A surface rich in carboxylates poses a chemical problem for a binder: charged groups are well hydrated, and covering them costs energy unless suitable partners replace the water. The site considered here, on a CARD domain-containing protein from the sponge Amphimedon queenslandica, mixes aspartates and glutamates with several lysines and an adjacent histidine and phenylalanine. All structures and binding outcomes below are computational predictions, and none comes from an assay.

Target sequence: SATTAVQTGAQTGAQTGAQASPSVSTVGSSLVPATPTERRRVEVIPEVAYRVMSEYTSGIRRCGIDLHFLAEKLLEKKIINVRQKKKATDEHSGRTTDQRMDQLLDIIRGSIKKEGKVFEYILEILKDEDTILANKLYDDMINKYEQFK

Starting minibinder, 71 residues: QFFSPAQLEQILRYAEERFPPKVQERVRFHVHFGAERYSARALIATLLRNTEQKLPEKDFEDFRRFLESLV

Structure prediction before any mutation:
């Protein structure tokens, strides 16, 4: 689907991102690409992405992605800070892994409300996990996003 | 008891010789993160949990046997 990061944009100016990728048109878009590499990107709608993330919180928790690995990736993109990473990765805090994962997912959803592109990064993390469960989740979340859009 | 640096290097070499690049990356991450944080047994458990779904069953069992041979 069309949430391949910054490298693939919807090609049409007025369409939904996924279904519009084969056709770039001038309607709703002022951009005429000089080269194929300057295609228009489809912006993620924050409220739609937030809703999708909320619906799939349980799936992300169960897909097998490691909490420490996820926290490190979120820090790299400045979605969390060092204090938040330390709290989420503190195995002696008395909080369960599920509770710490839920905290990270809450922060992710808040970030998505401010910047819809965070949703694309979460999808990239799931794709990079490349397990049966994570790949299914990737597909389901993209389909749900397009359904809600 | 922690793994020695030589044992950690053996783990990294094992993965480099046998695993796909993405699995190698995950092994490196957990070795780096856990070297000074986890006992050898806890690091083994972490490595196995994070590779089980990414490897064919035989490759996973071979990895488990290798890791257990270090302790």
């Amino acid at each position: 689907s069309a949430t391949t990061a910054v490298q693939t944009g919807a090609q049409t100016g007025a369409q939904t991102g996924a279904q519009a990728s084969p056709s770039v048109s001038t309607v709703g878009s002022s951009l005429v690409p000089a080269t194929p590499t300057e295609r228009r990107r489809v912006e993620v709608i924050p409220e739609v992405a937030y809703r999708v993330m909320s619906e799939y919180t349980s799936g992300i928790r169960r897909c097998g992605i490691d909490l420490h690995f996820l926290a490190e990736k979120l820090l790299e993109k400045k979605i969390i800070n060092v204090r938040q990473k330390k709290k989420a990765t503190d195995e002696h805090s008395g909080r369960t892994t599920d509770q710490r994962m839920d905290q990270l997912l809450d922060i992710i959803r808040g970030s998505i409300k401010k910047e819809g592109k965070v949703f694309e990064y979460i999808l990239e993390i799931l794709k990079d996990e490349d397990t049966i469960l994570a790949n299914k989740l990737y597909d389901d979340m993209i389909n749900k996003y397009e359904q809600f859009k | 008891q922690f793994f020695s640096p030589a044992q950690l290097e053996q783990i990294l070499r094992y993965a480099e010789e046998r695993f796909p690049p993405k699995v190698q990356e995950r092994v490196r991450f957990h070795v780096h993160f856990g070297a000074e944080r986890y006992s050898a047994r806890a690091l083994i458990a972490t490595l196995l949990r994070n590779t089980e779904q990414k490897l064919p069953e035989k490759d996973f069992e071979d990895f488990r046997r290798f890791l257990e041979s270090l302790v």

The starting binder engages mainly through helix 2. Its Lys22 forms a salt bridge with target Asp128, Arg26 pairs with Asp128 and Glu129, and Phe29 rests against target His68, Phe69 and Glu72. Each mutant is made from the best design so far, the incumbent, and compared with it. All replacements are in the binder.

Under p.Phe33Lys, interaction with the target is predicted to be favoured. Phe33, in helix 2, lies against target His68, whereas the lysine forms a salt bridge with target Glu72. The new charge pair plausibly outweighs both the nearby positive charge of target Lys85 and the loss of packing between binder Arg26 and target Glu129. This mutant becomes the incumbent.

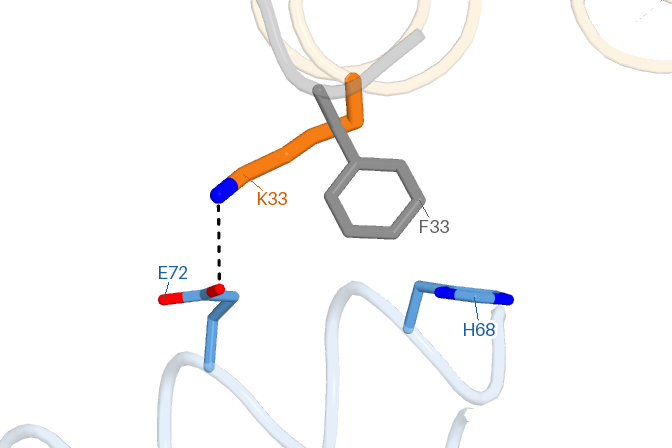
p.Phe33Lys beside target His68 and Glu72, with the old side chain in gray, the new one in orange and target residues in blue. Only one of the repeated predictions is pictured each time, with dashes for its possible hydrogen bonds; only those that persist from model to model count as bonds in the text.

Set against the incumbent, the mutant combining p.Phe29His, p.His30Lys and p.Tyr38Phe is predicted to bind far worse. No reliable complex is modelled. In the incumbent, Phe29 covers target His68, Phe69 and Glu72, His30 touches target Asp66, and the loop residue Tyr38 hydrogen-bonds to target Glu91. The replacements make one ring more polar, exchange another for a flexible cation and remove a hydroxyl, and their effects cannot be separated.

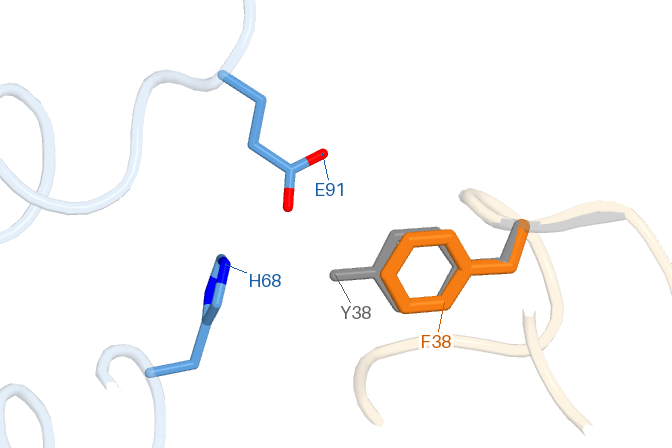
p.Tyr38Phe near target His68 and Glu91, with the mutant overlaid on the earlier pose.

Together, p.Glu36Asn and p.Thr46Ile are expected to leave binding about as it is. Neither position 36 in helix 2 nor position 46 in helix 3 makes a persistent target contact, before or after replacement, which fits the neutral result. The incumbent is retained.

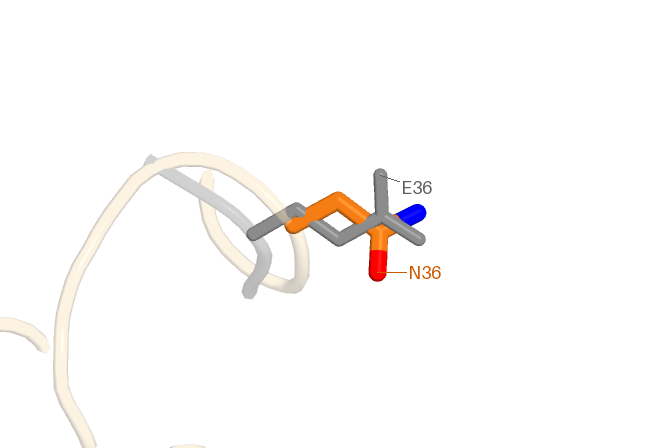
p.Glu36Asn, with no target residue near enough to be drawn.

With p.Thr46Ile, p.Arg49Asp and p.Asn50Ser, all in helix 3, predicted binding is far stronger than the incumbent's. The binder shifts, and Ile46 now packs against target His68, which the threonine did not steadily reach. Ser50 hydrogen-bonds to target Asp66, where Asn50 only grazed Gly64 and Asp66. Arg49 also only grazed Asp66, and the aspartate replacing it lies near target Glu91, a seemingly unfavourable pairing.

Helix 2 also resettles. Arg26 trades its salt bridge with target Asp128 for one with Asp66, His30 hydrogen-bonds to Asp66 and takes up packing on His68, and Phe29 leaves His68. Better pairing around Asp66 may underlie the gain, but no single replacement can be credited. All three are carried forward.

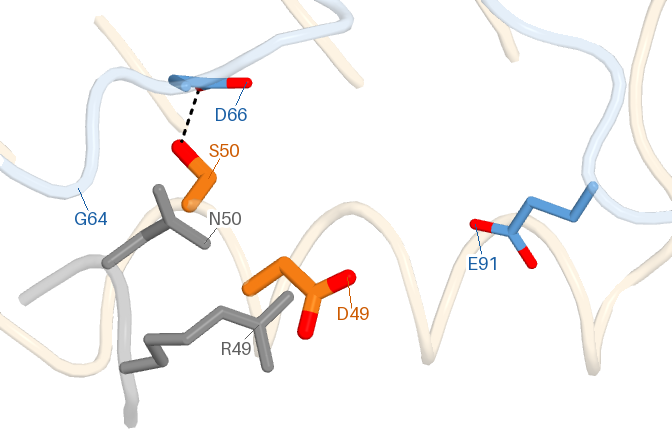
p.Asn50Ser and p.Arg49Asp with target Gly64, Asp66 and Glu91.

Of the incumbent and the p.Lys33Tyr mutant, the better predicted binder is the incumbent, by a wide margin. Lys33 now lies against target Glu72, and the tyrosine yields no dependable pose. Since lysine also outperforms phenylalanine here, a flexible cation appears to suit this acidic stretch better than an aromatic ring.

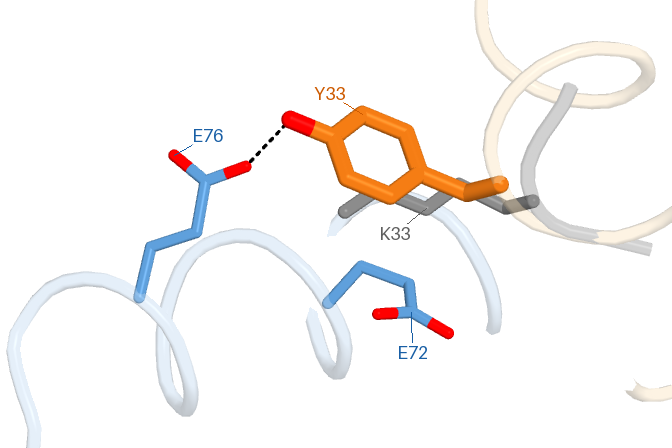
p.Lys33Tyr with target Glu72 and Glu76.

Under p.Ile46Arg with p.Ser50Asp, interaction is predicted to be strongly disfavoured. The model cannot place this mutant with confidence. Arginine puts a long, charged side chain where Ile46 meets target His68, and aspartate puts a carboxylate where Ser50 hydrogen-bonds to target Asp66. Disrupted packing, repulsion or both could be responsible.

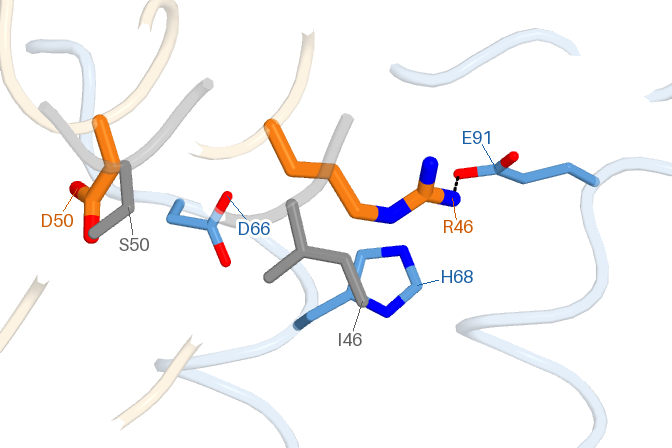
p.Ile46Arg and p.Ser50Asp with target Asp66, His68 and Glu91.

Compared with the incumbent, p.Phe29Tyr is far worse in predicted binding. The ring still lies on target Phe69 and Glu72, but the binder moves. Its Arg26 loses a hydrogen bond to the backbone of target Asp128, Ser50 loses its bond to Asp66, and Arg37 gives up a salt bridge with Glu72 for a hydrogen bond to Thr89. New packing by binder Tyr38 on His68 and Ile46 on Glu91 does not compensate. The added hydroxyl seems to be accommodated only at the expense of surrounding polar contacts.

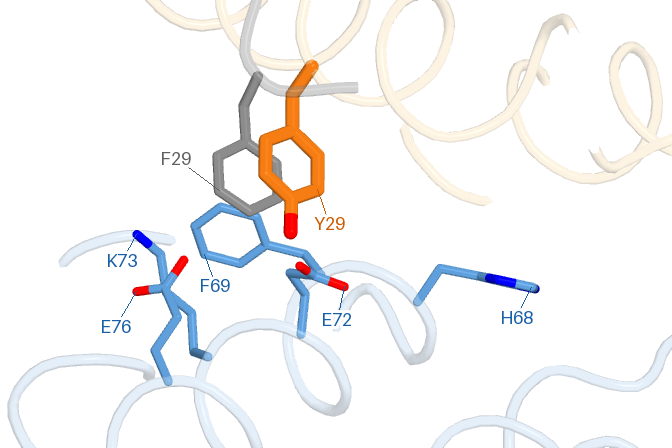
p.Phe29Tyr with target His68, Phe69, Glu72, Lys73 and Glu76.

In the model, p.Lys22Thr greatly weakens binding. Lys22, in helix 2, lies against target Asp130, whereas threonine makes no lasting contact. The pose shifts: binder Arg26 loses the Asp128 backbone, His30 leaves target Phe69, and Arg37 turns from Glu72 to Thr89 and the Lys86 backbone. A long, positive side chain may hold this end of the helix against the target's acidic segment.

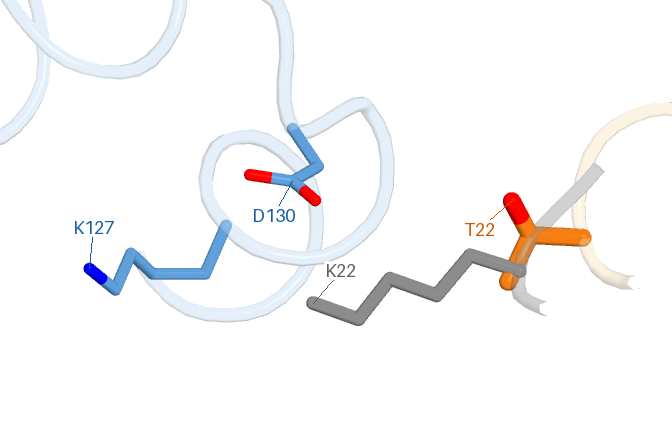
p.Lys22Thr with target Lys127 and Asp130.

For p.Lys22Ala versus the incumbent, computed binding is far weaker. Alanine likewise fails to reach target Asp130, and the binder shifts with the same losses at Arg26, His30 and Arg37. The agreement between threonine and alanine points to loss of the lysine's reach or charge, rather than to threonine's branching.

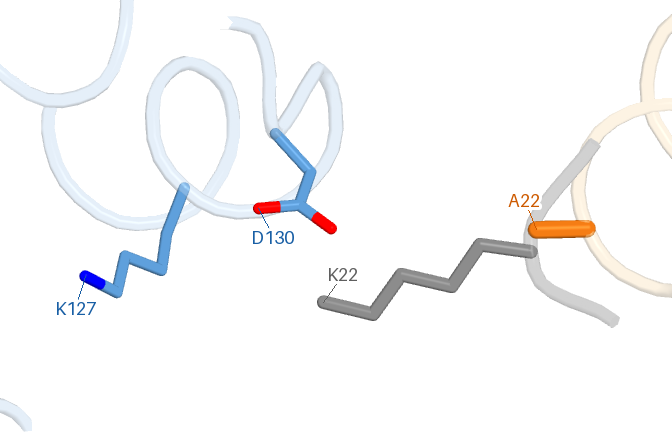
p.Lys22Ala with target Lys127 and Asp130.

Between p.Phe29Met and the incumbent, the prediction strongly prefers the incumbent. The packing of Phe29 on target Phe69 and Glu72 gives way to an unresolved pose. Methionine is hydrophobic but flexible and lacks a flat face, so hydrophobicity alone appears insufficient here.

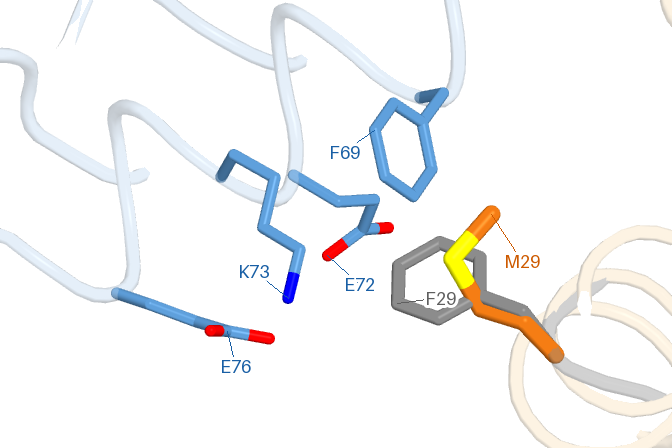
p.Phe29Met overlaid on the earlier pose, with target Phe69, Glu72, Lys73 and Glu76.

When p.Phe29Met is joined by p.Ser50Lys, interaction is predicted to be heavily disfavoured. Again no credible complex emerges. Lysine could in principle pair with target Asp66, the partner of Ser50, but it provides no rescue. Because the methionine alone is so damaging, little can be concluded about position 50.

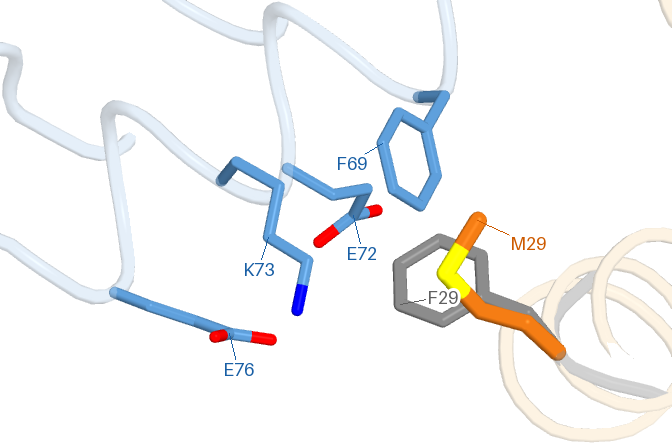
p.Phe29Met from the double mutant, overlaid on the earlier pose, with target Phe69, Glu72, Lys73 and Glu76.

Relative to the incumbent, p.Arg26Lys with p.Ile46Thr is predicted to bind far worse. The binder's position becomes uncertain. Arg26 forms salt bridges with target Asp66 and Glu129, rests on Phe69 and hydrogen-bonds to the Asp128 backbone. Lysine keeps the charge but lacks the broad guanidinium group that can serve several partners at once. Threonine, meanwhile, offers target His68 less nonpolar surface than Ile46 does, so either replacement may contribute.

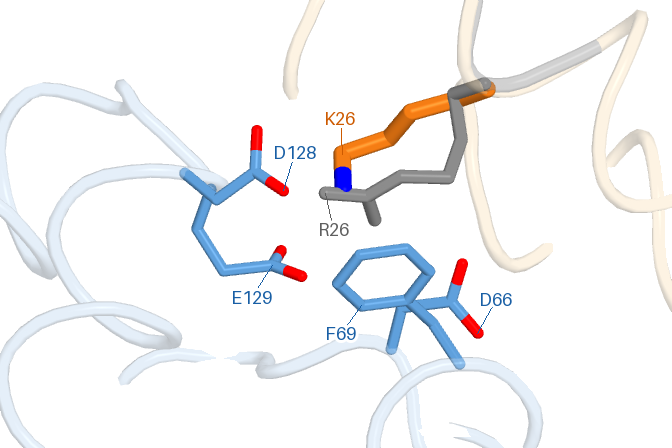
p.Arg26Lys overlaid on the earlier pose, with target Asp66, Phe69, Asp128 and Glu129.

The pair p.Phe29Val and p.Ile46Leu is expected to weaken binding severely. No pose is well supported. Valine is probably too short to cover target Phe69 and Glu72 as the ring does, while leucine moves the branch point of the side chain facing target His68. Other results at position 29 cast suspicion on the valine, but neither replacement is tested alone.

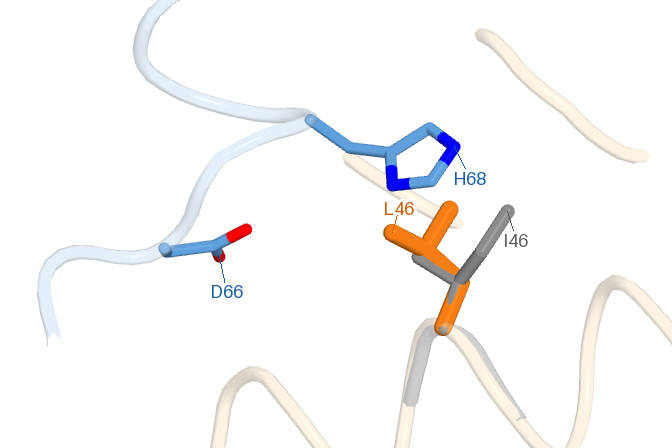
p.Ile46Leu overlaid on the earlier pose, with target Asp66 and His68.

For p.Arg37Gln with p.Asp49Arg versus the incumbent, predicted binding is stronger. Arg37, in helix 2, pairs with target Glu72 but also approaches the like-charged Lys85. Glutamine, whose neutral amide both donates and accepts, hydrogen-bonds to both. At position 49, restoring arginine turns a like-charge encounter with target Glu91 into a salt bridge. Binder Arg26 also regains its salt bridge with target Asp128, and Lys54 bonds to the Glu129 backbone. Each replacement plausibly relieves a repulsion, although their shares are unknown, and both enter the incumbent.

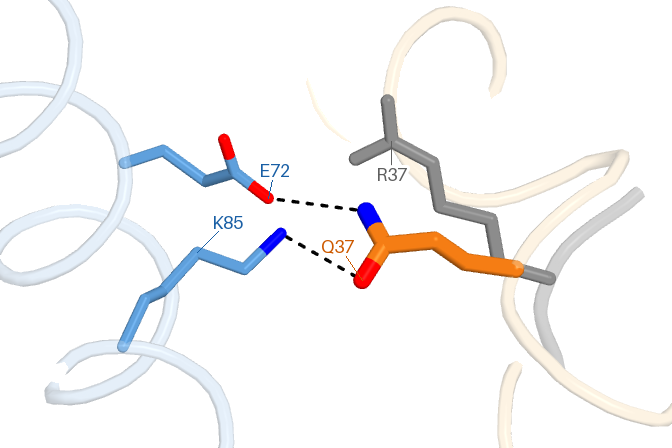
p.Arg37Gln with target Glu72 and Lys85.

Of the incumbent and the mutant carrying p.Ser50Arg and p.Ser69Arg, the incumbent is by far the better predicted binder. The mutant has no trustworthy pose. Ser50 now only brushes target Asp66, and binder Ser69, in helix 4, has no stable target contact. Crowding by arginine at position 50 is a reasonable but unisolated explanation, and added positive charge is evidently no guarantee of improvement.

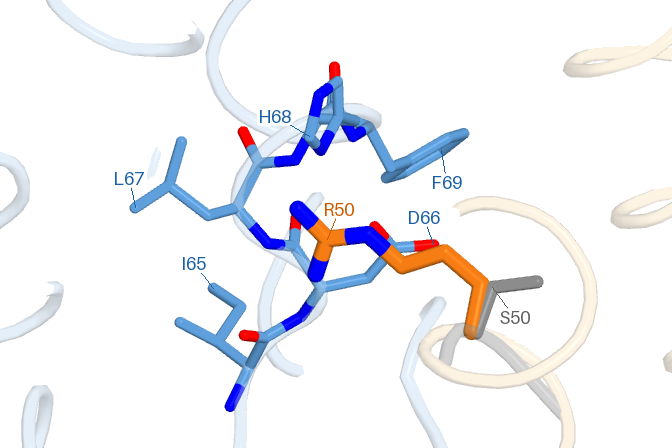
p.Ser50Arg overlaid on the earlier pose, with target Ile65, Asp66, Leu67, His68 and Phe69.

Under p.Lys54Arg, interaction is predicted to be disfavoured. At this loop position, both residues form a salt bridge with target Glu129 and a hydrogen bond to its backbone. The contacts do not explain the decline.

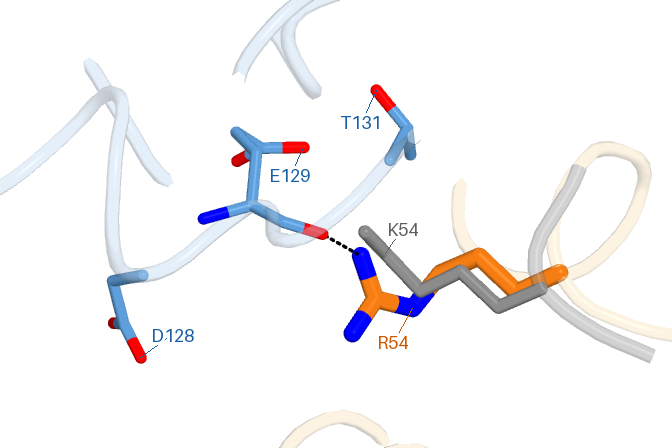
p.Lys54Arg with target Asp128, Glu129 and Thr131.

Compared with the incumbent, the combination of p.Arg26Ile, p.Tyr38Phe and p.Arg49Gln is far worse in computed binding. The model finds no convincing arrangement. Isoleucine cannot reproduce the salt bridges of Arg26 with target Asp66, Asp128 and Glu129, and glutamine lacks the charge that pairs Arg49 with Glu91. Tyr38 only skims target His68 and Thr89, so the lost cations are the likelier cause, although this is not isolated.

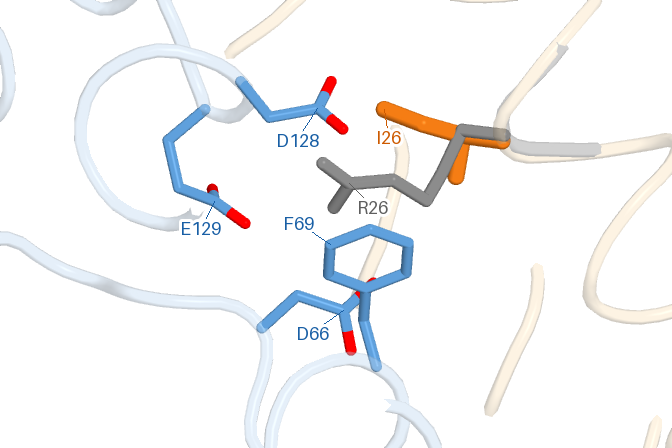
p.Arg26Ile overlaid on the earlier pose, with target Asp66, Phe69, Asp128 and Glu129.

The replacement p.Phe29Leu is predicted to weaken binding greatly. Phe29 spans target Phe69, Glu72 and Lys73, whereas leucine reaches only Phe69. Binder Tyr38 gains a hydrogen bond to target His68, but Lys22 leaves Asp130, Lys33 loses its salt bridge with Glu76, and Gln37 loses its bond to Glu72. The full ring apparently helps to seat helix 2 along its length.

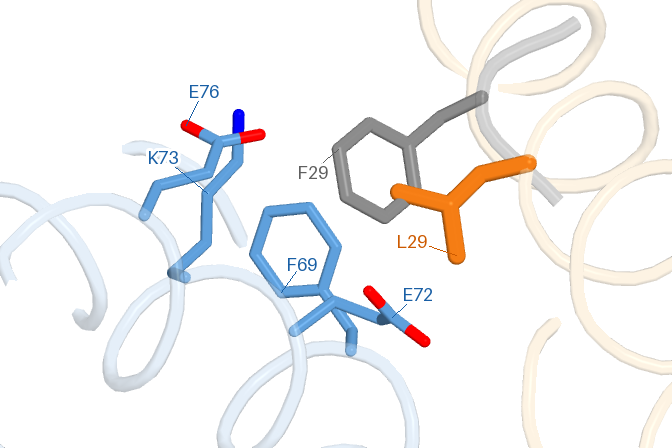
p.Phe29Leu with target Phe69, Glu72, Lys73 and Glu76.

The best design overall therefore carries p.Phe33Lys, p.Arg37Gln, p.Thr46Ile and p.Asn50Ser, with position 49 returned to arginine. Its interface is modelled with confidence, and it is predicted to bind far better than the starting design.

Final binder: QFFSPAQLEQILRYAEERFPPKVQERVRFHVHKGAEQYSARALIAILLRSTEQKLPEKDFEDFRRFLESLV

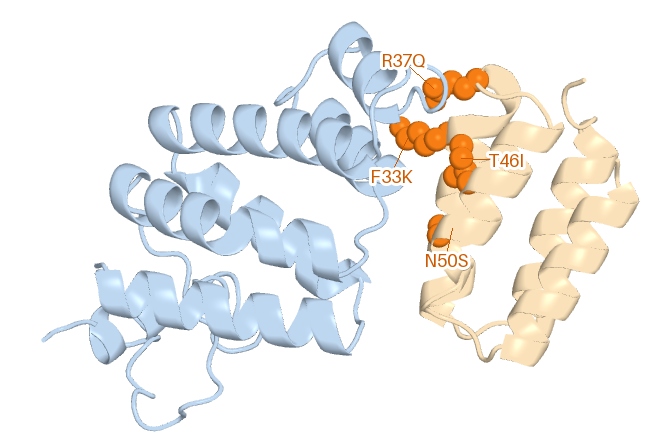
The final complex, with the target in pale blue, the binder in pale orange and side chains that differ from the start as orange spheres.

For this target, the predictions favour a helix 2 that presents one aromatic ring between long cations. Single replacements support Phe29 over target Phe69, Glu72 and Lys73, Lys22 reaching Asp130 and the Lys127 backbone, and Lys33 beside Glu72 and Glu76. In the loop, lysine is preferred to arginine at position 54, facing target Glu129. Contacts and combined mutants further suggest Arg26 among target Asp66, Asp128 and Glu129, His30 against Asp66, His68 and Phe69, and a neutral amide at 37 between Glu72 and Lys85. On helix 3 they suggest isoleucine at 46 against His68, arginine at 49 opposite Glu91, and a small polar residue at 50 near Asp66.

The predictions disfavour short side chains at 22, aromatic rings at 33, and every tested substitute for Phe29, even tyrosine. Removing Arg26 or placing a charge at 46 or 50 also appears risky, although those changes occur only in combination. Positive charge is favoured where it reaches a particular carboxylate without disturbing the neighbouring contacts.